How can a binder cover exposed hydrophobic side chains while satisfying the charged and polar groups around them? That is the problem at this largely helical site on a STAS/SEC14 domain-containing protein from Polyangium.

Target: MLQDQEIQYDFGRSWMRFEPPGTCFVTYVGDLDARVVAGMNAVLEATARSQRHIDLLVDLSRTGQVSELVRRHAVGGMLVLNPRATAVFGADFHLRVVVSMITKAIRLLHVDLRGQIKFFEGEAEARAWLAEVERRDSMQRSA

Starting nanobody: QVQLQESGGGLVQAGGSLRLSCAASGNTDIFYAMGWYRQAPGKEREFVAAIFSNGRTKYADSVKGRFTISRDNAKNTVYLQMNSLKPEDTAVYYCASLPYLYWGQGTQVTVSS

This is the structural model for those sequences.
């Protein structure tokens, strides 16, 4: 049975909110702790089991340092979750490099992600892109 | 921190079967995925199969339908059942864990015609 209620999970200042029908809005605040990221990965995976697919909306506007261990957890989590689309907003230059390193690491493992990861300046643009992804996917399902 | 030990390789006739095992020990708190790669003489290491913590599996096109990956979570062990083996499957098979990217030492699989 698909989850149809909005639910938020807090991890200190960071949080994840499931927004039906398939968007997980994730906010990483401050320097990231590997246990927090691993915990968020577990909640994301559990949420995905009740959905046809998951889109990620990721807010990095308040994100601090991202250690190597955190990057490794991000790689693992992305591979398990395998989202339809990932929209990242608010990333400054160094965080865009970090996300690019994660994307490159996934490609080197030859286990490709289903969908794209794209960067946006703000939430509105990121959400607009995710809506377009859903529109295209819905048209394909109807064909 | 994590040690991976492959076993089950050997010499087999074309059309035969082998079952590889990969046992993980040490600090195994989180494995997002475990999988198999292989490297034939003079070739690059290539992906064979993976099993993810959520039970999803993925296979290289060249082995799909012939190989099956499975996992015993209680033993932290991953298995690769290899059926309908071909000479081109001859390689050293390596187990890998993700995200930490630990590698085992490899087990030789040789498929003769």

Structures and binding effects here are a model's predictions, presumably sensible but never measured. Numbering is sequential along each chain. Each step mutates the template, the best nanobody so far.

## Step 1: S53D, R56I

In CDR2, S53 grazes target V80, while R56 hydrogen-bonds to the target's L79 backbone and touches its N82. Is the S53D/R56I variant predicted to bind more tightly or loosely than the template?

Far more loosely, with no reliable pose. Isoleucine cannot replace arginine's hydrogen bond, and aspartate may suit a hydrophobic neighbor poorly.

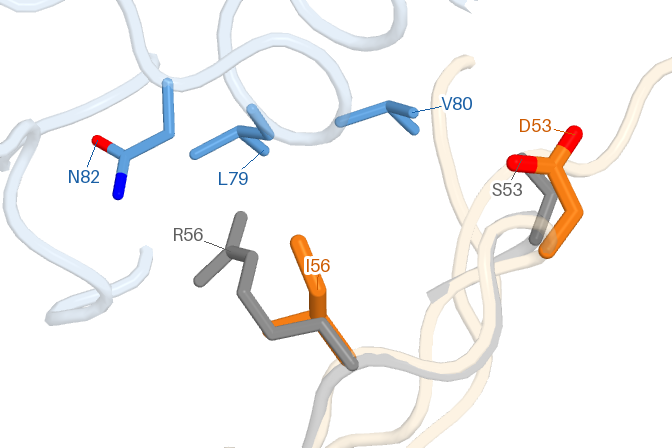
R56I and S53D overlaid on the earlier pose near target L79, V80 and N82, with old side chains gray, new ones orange and target residues blue. Here and below, any dashes link polar atoms that lie close in one sampled model; the text counts only contacts that most of the models share.

## Step 2: Y32F, L101F

Y32 in CDR1 hydrogen-bonds to target N41 and H73 and covers G76, G77 and V80; L101 in CDR3 touches target L109. Good or bad for predicted binding: Y32F with L101F?

Very bad. The model cannot place the binder confidently. Losing tyrosine's hydrogen-bonding hydroxyl is a plausible cause, though neither mutation is tested alone.

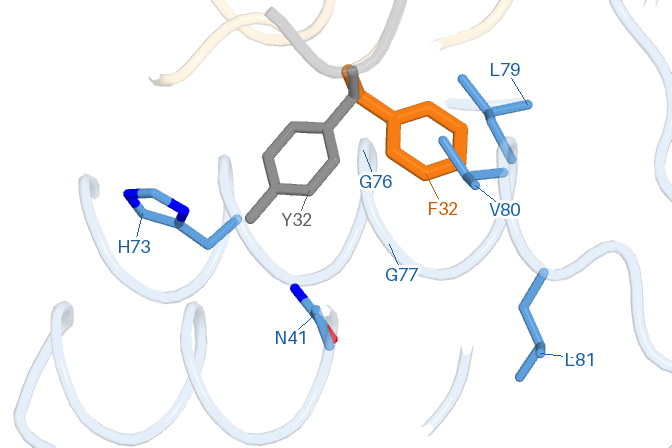
Y32F overlaid on the earlier pose near target N41, H73 and V80.

## Step 3: P99L, L101K

CDR3's P99 rests against target R72 and G76, and L101 against target L109. Is the computed effect of P99L and L101K on affinity positive, negative or null?

Negative, and the pose becomes uncertain. Leucine may crowd the helix, while lysine brings charge to a hydrophobic contact.

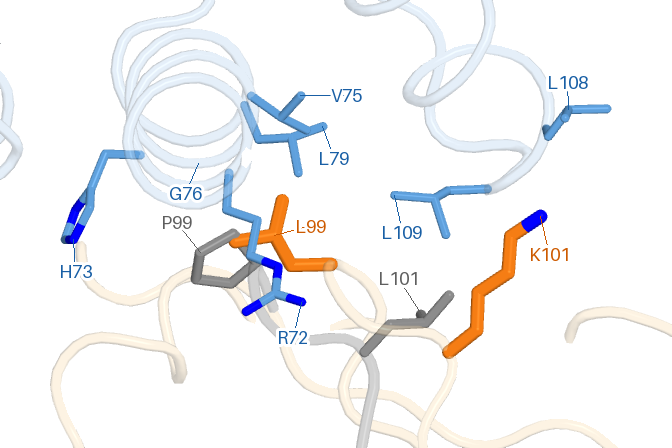
P99L and L101K near target R72, G76 and L109.

## Step 4: K58N, P99A

K58 in CDR2 leans on target V111, and P99 on target R72 and G76. Assume K58N and P99A are introduced. Is binding predicted to drop?

No, it is predicted to rise, and this becomes the template. N58 brushes target V111 and D112; A99 skims target R72, V75, G76 and L79. Smaller side chains may let the loops settle more comfortably.

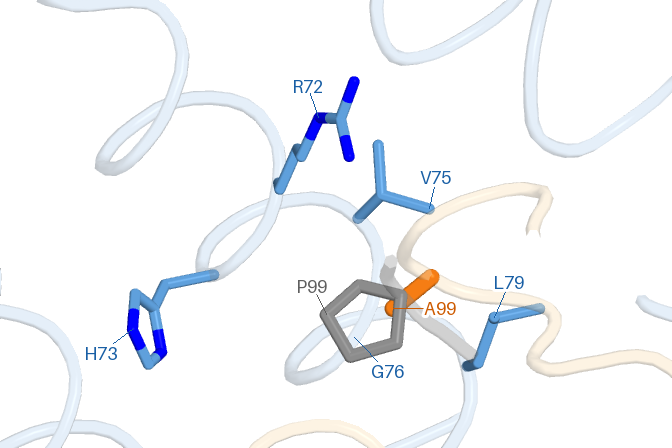
P99A near target R72, V75, G76 and L79.

## Step 5: Y100E, L101F

Y100 in CDR3 touches target L69 and R72, its backbone hydrogen-bonding to the latter; L101 meets only target L109. Do Y100E and L101F make a tighter or looser binder in the model?

Tighter, and both are carried forward. E100 lies against the oppositely charged target R72, while F101 spans target V75, A105 and L109. Charge pairing and broader hydrophobic cover could both help, which points to Y32F as step 2's problem.

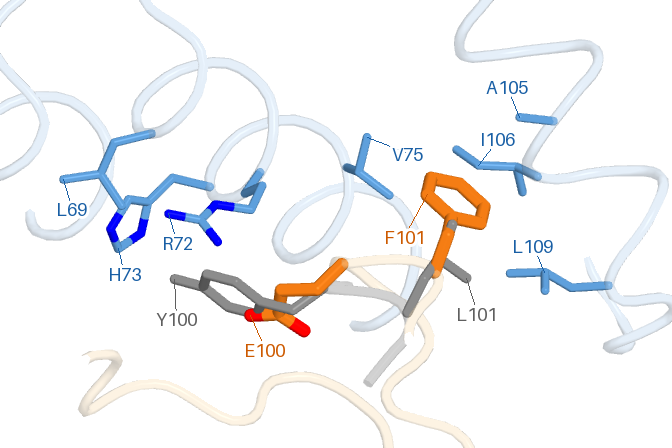
L101F and Y100E near target R72, V75, A105 and L109.

## Step 6: N54D, F101N

N54 in CDR2 touches target E45 and V80, and F101 covers the target's V75, A105 and L109. Are N54D and F101N good or bad for modelled binding?

Bad. D54 keeps only target V80, and N101 has no lasting partner. Target E45 probably repels aspartate, and asparagine leaves the hydrophobic patch uncovered.

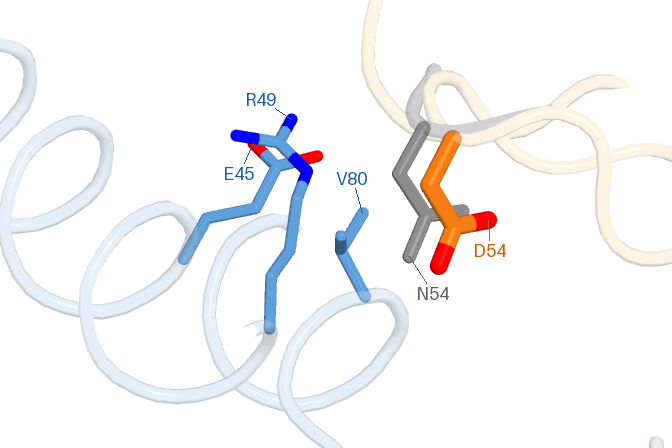
N54D near target E45, R49 and V80.

## Step 7: T28I, F31I

Neither T28 nor F31 in CDR1 holds a steady target contact. Is the predicted effect of T28I and F31I positive, negative or null?

Positive, giving a new template. I28 only grazes target R72 and I31 has no stable partner, but the binder's D29 and E100 now form salt bridges with that arginine. The benefit seems indirect, perhaps through loop shape.

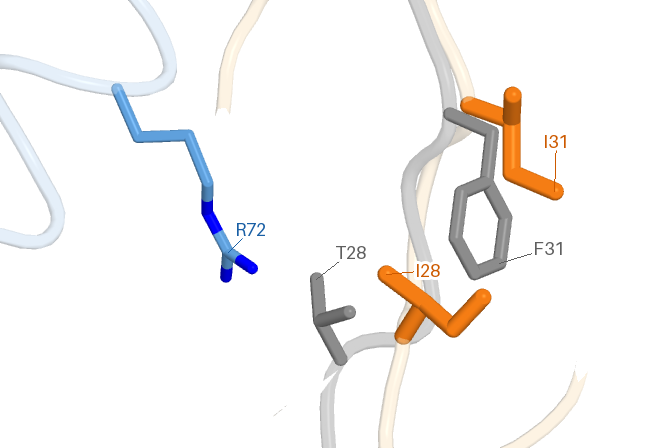
T28I and F31I near target R72.

## Step 8: D29N, F101L

D29 pairs with target R72, and F101 reaches target V75, A105 and L109. With D29N and F101L, is binding expected to drop?

Yes, sharply. N29 loses contact, the binder's E100 loses its salt bridge too, and L101 retains only target L109. Weaker charge pairing and reduced cover probably both matter.

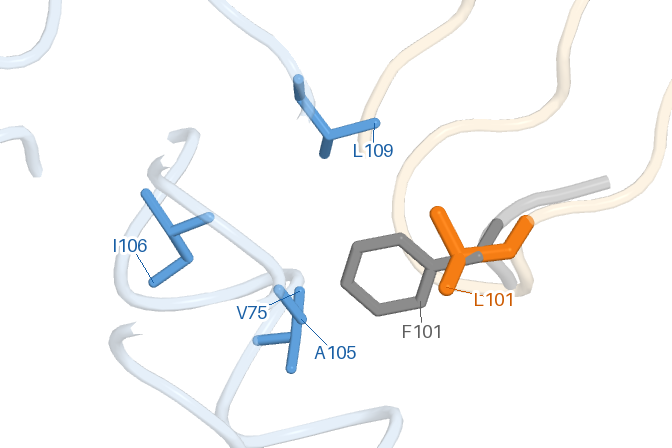
F101L near target V75, A105 and L109.

## Step 9: N54V, E100R

N54 hydrogen-bonds to target E45 and the V80 backbone, while E100 pairs with target R72. Is N54V/E100R predicted to bind more tightly or loosely?

Much more loosely, without a dependable pose. Valine's side chain cannot hydrogen-bond, and the new arginine would likely repel the target's.

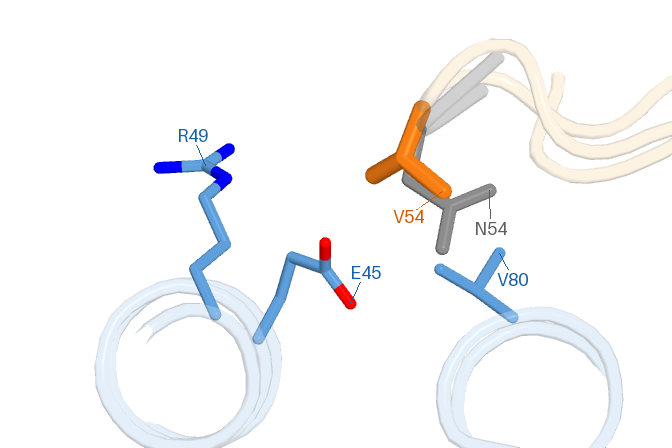
N54V overlaid on the earlier pose near target E45 and V80.

## Step 10: L98I, A99S

In CDR3, L98 touches target L109, and A99 skims target R72, V75, G76 and L79. Good or bad for computed binding: L98I with A99S?

Very bad. Both keep their partners, yet the salt bridges to target R72 disappear, as does a hydrogen bond from binder N58 to the target's V111 backbone. Local contacts do not explain this.

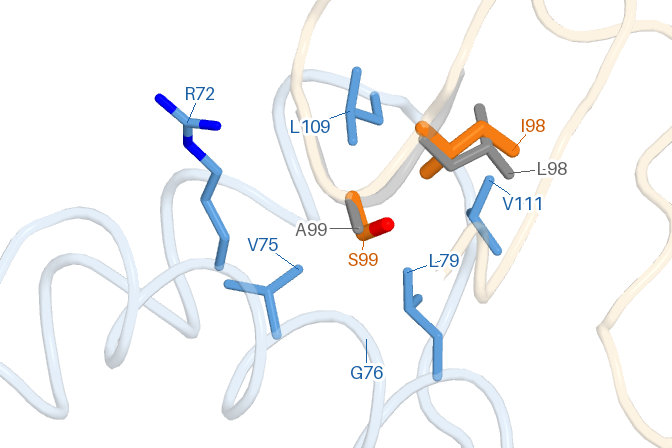
L98I and A99S near target R72, G76 and L109.

## Step 11: L98V, A99E

Again L98 starts against target L109, with A99 lightly touching the R72 helix. Is the modelled effect of L98V and A99E positive, negative or null?

Strongly negative. V98 adds target L79, A105 and L108, and E99's backbone hydrogen-bonds to target R71. However, binder Y37 loses target L109, and binder F52 loses target V111, suggesting an unfavorable shift in seating.

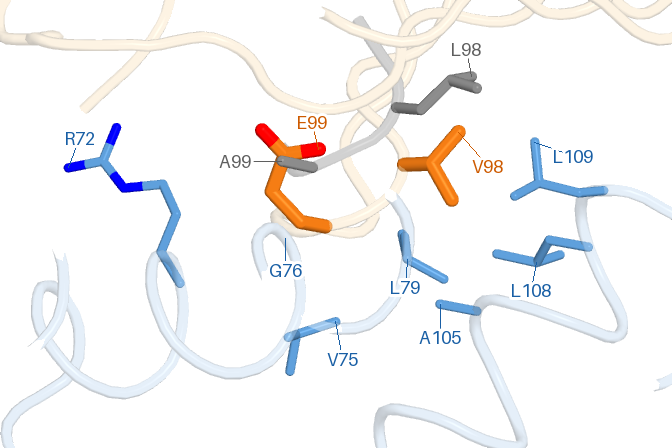
L98V and A99E near target R72, L79, L108 and L109.

## Step 12: A50L, N54Y

A50 in CDR2 grazes target V111, and N54 bonds to target E45 and V80. Suppose A50L and N54Y are introduced. Is binding predicted to fall?

Yes, steeply, and no trustworthy pose emerges. Both replacements may be too bulky, and asparagine's amide is lost again.

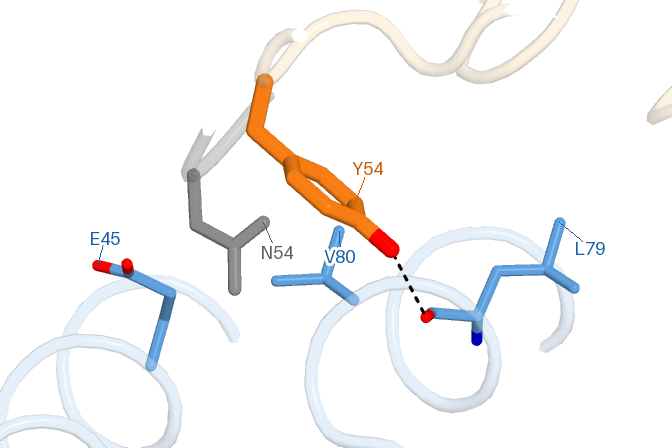
N54Y near target E45, L79 and V80.

## Step 13: I30H, A50L

I30 in CDR1 rests on target H73, and A50 sits near target V111. Is the expected binding of I30H/A50L tighter or looser?

Far looser. Both keep their neighbors, but binder D29 loses its salt bridge and binder N58 its hydrogen bond. A50L's second appearance in a large loss hints at crowding, without isolating it.

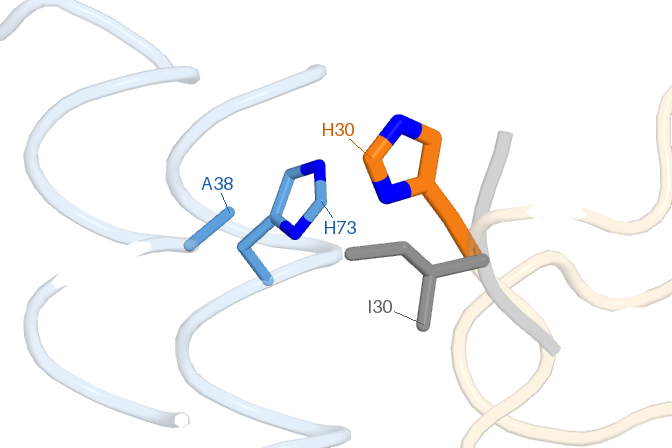
I30H near target A38 and H73.

## Step 14: F52Y, L98I

F52 in CDR2 covers target L79, V80 and V111; L98 touches target L109. Are F52Y and L98I good or bad for predicted binding?

Very bad. Y52 keeps those partners, I98 moves to target L79 and V111, and the binder's D29 and N58 bonds break. The added hydroxyl may suit this hydrophobic patch poorly, but L98I is also suspect.

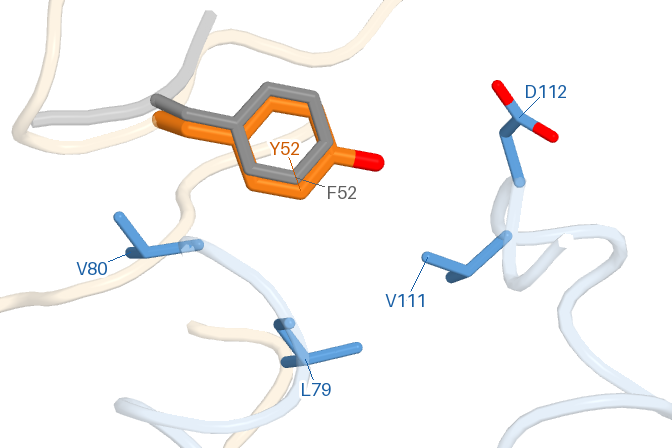
F52Y near target L79, V80 and V111.

## Step 15: L98I, A99V

L98 meets target L109, while A99 lies lightly along the target's R72 helix. Is the computed effect of L98I and A99V positive, negative or null?

Strongly negative. I98 keeps target L109 and V99 presses against target R72 and V75, but the binder's D29 and N58 bonds vanish. Branching near the backbone may distort CDR3.

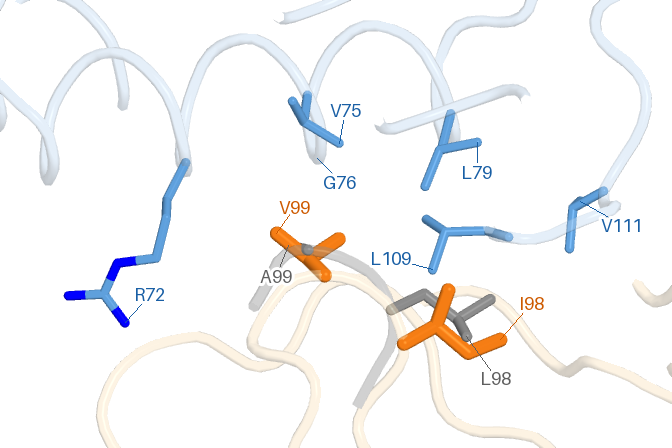
A99V and L98I near target R72, V75 and L109.

## Step 16: N58D, E100L

N58 hydrogen-bonds to the target's V111 backbone, and E100 pairs with target R72. Given N58D and E100L, is binding predicted to drop?

Yes, greatly. D58 bonds to the target's D112 backbone but sits near its like charge. L100 touches target R72 without pairing, and binder D29 loses its bridge. Electrostatics probably suffer at both sites.

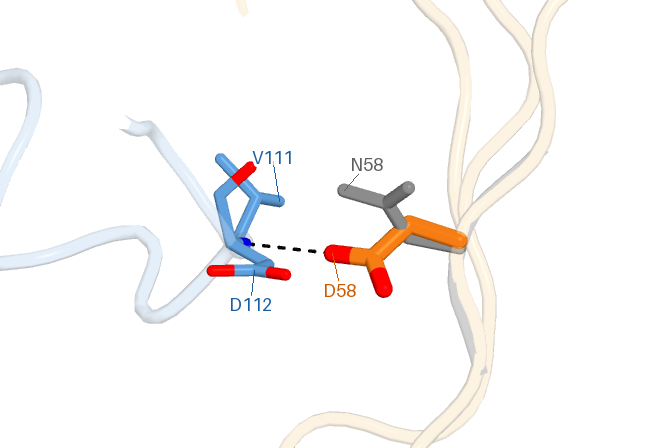
N58D near target V111 and D112.

## What the target wants

The best design comes from step 7 and carries T28I, F31I, K58N, P99A, Y100E and L101F. It has a confidently modelled interface and is predicted to bind far better than the start.

Final nanobody: QVQLQESGGGLVQAGGSLRLSCAASGNIDIIYAMGWYRQAPGKEREFVAAIFSNGRTNYADSVKGRFTISRDNAKNTVYLQMNSLKPEDTAVYYCASLAEFYWGQGTQVTVSS

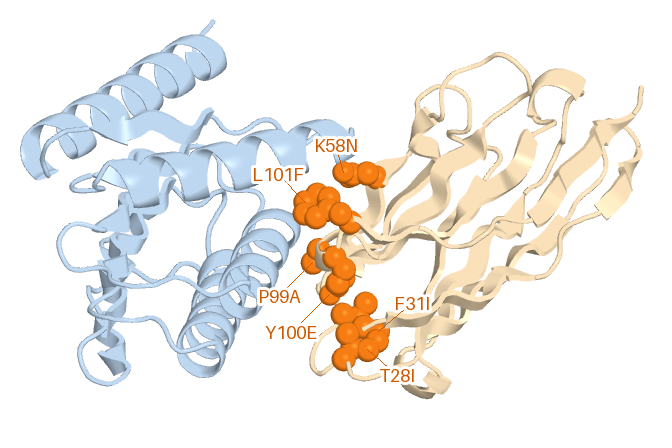
The final complex, with the target pale blue, the binder pale orange and mutated side chains as orange spheres.

The predictions favor acidic binder residues at 29 and 100 around target R72. They favor hydrophobic cover from binder F52 over target L79, V80 and V111, and from binder L98 and F101 around target L109, supported by framework Y37, F47 and W103. For polar anchors, they favor binder Y32 toward target N41 and H73, with binder N54, R56 and N58 bonding to exposed target backbone.

Mutations come in pairs, so individual preferences remain inferences. Still, the predictions favor keeping binder positions 50 and 99 small, and avoiding branching near the backbone at 98, polar residues at 101, acids beside target E45 or D112, and positive charge facing target R72.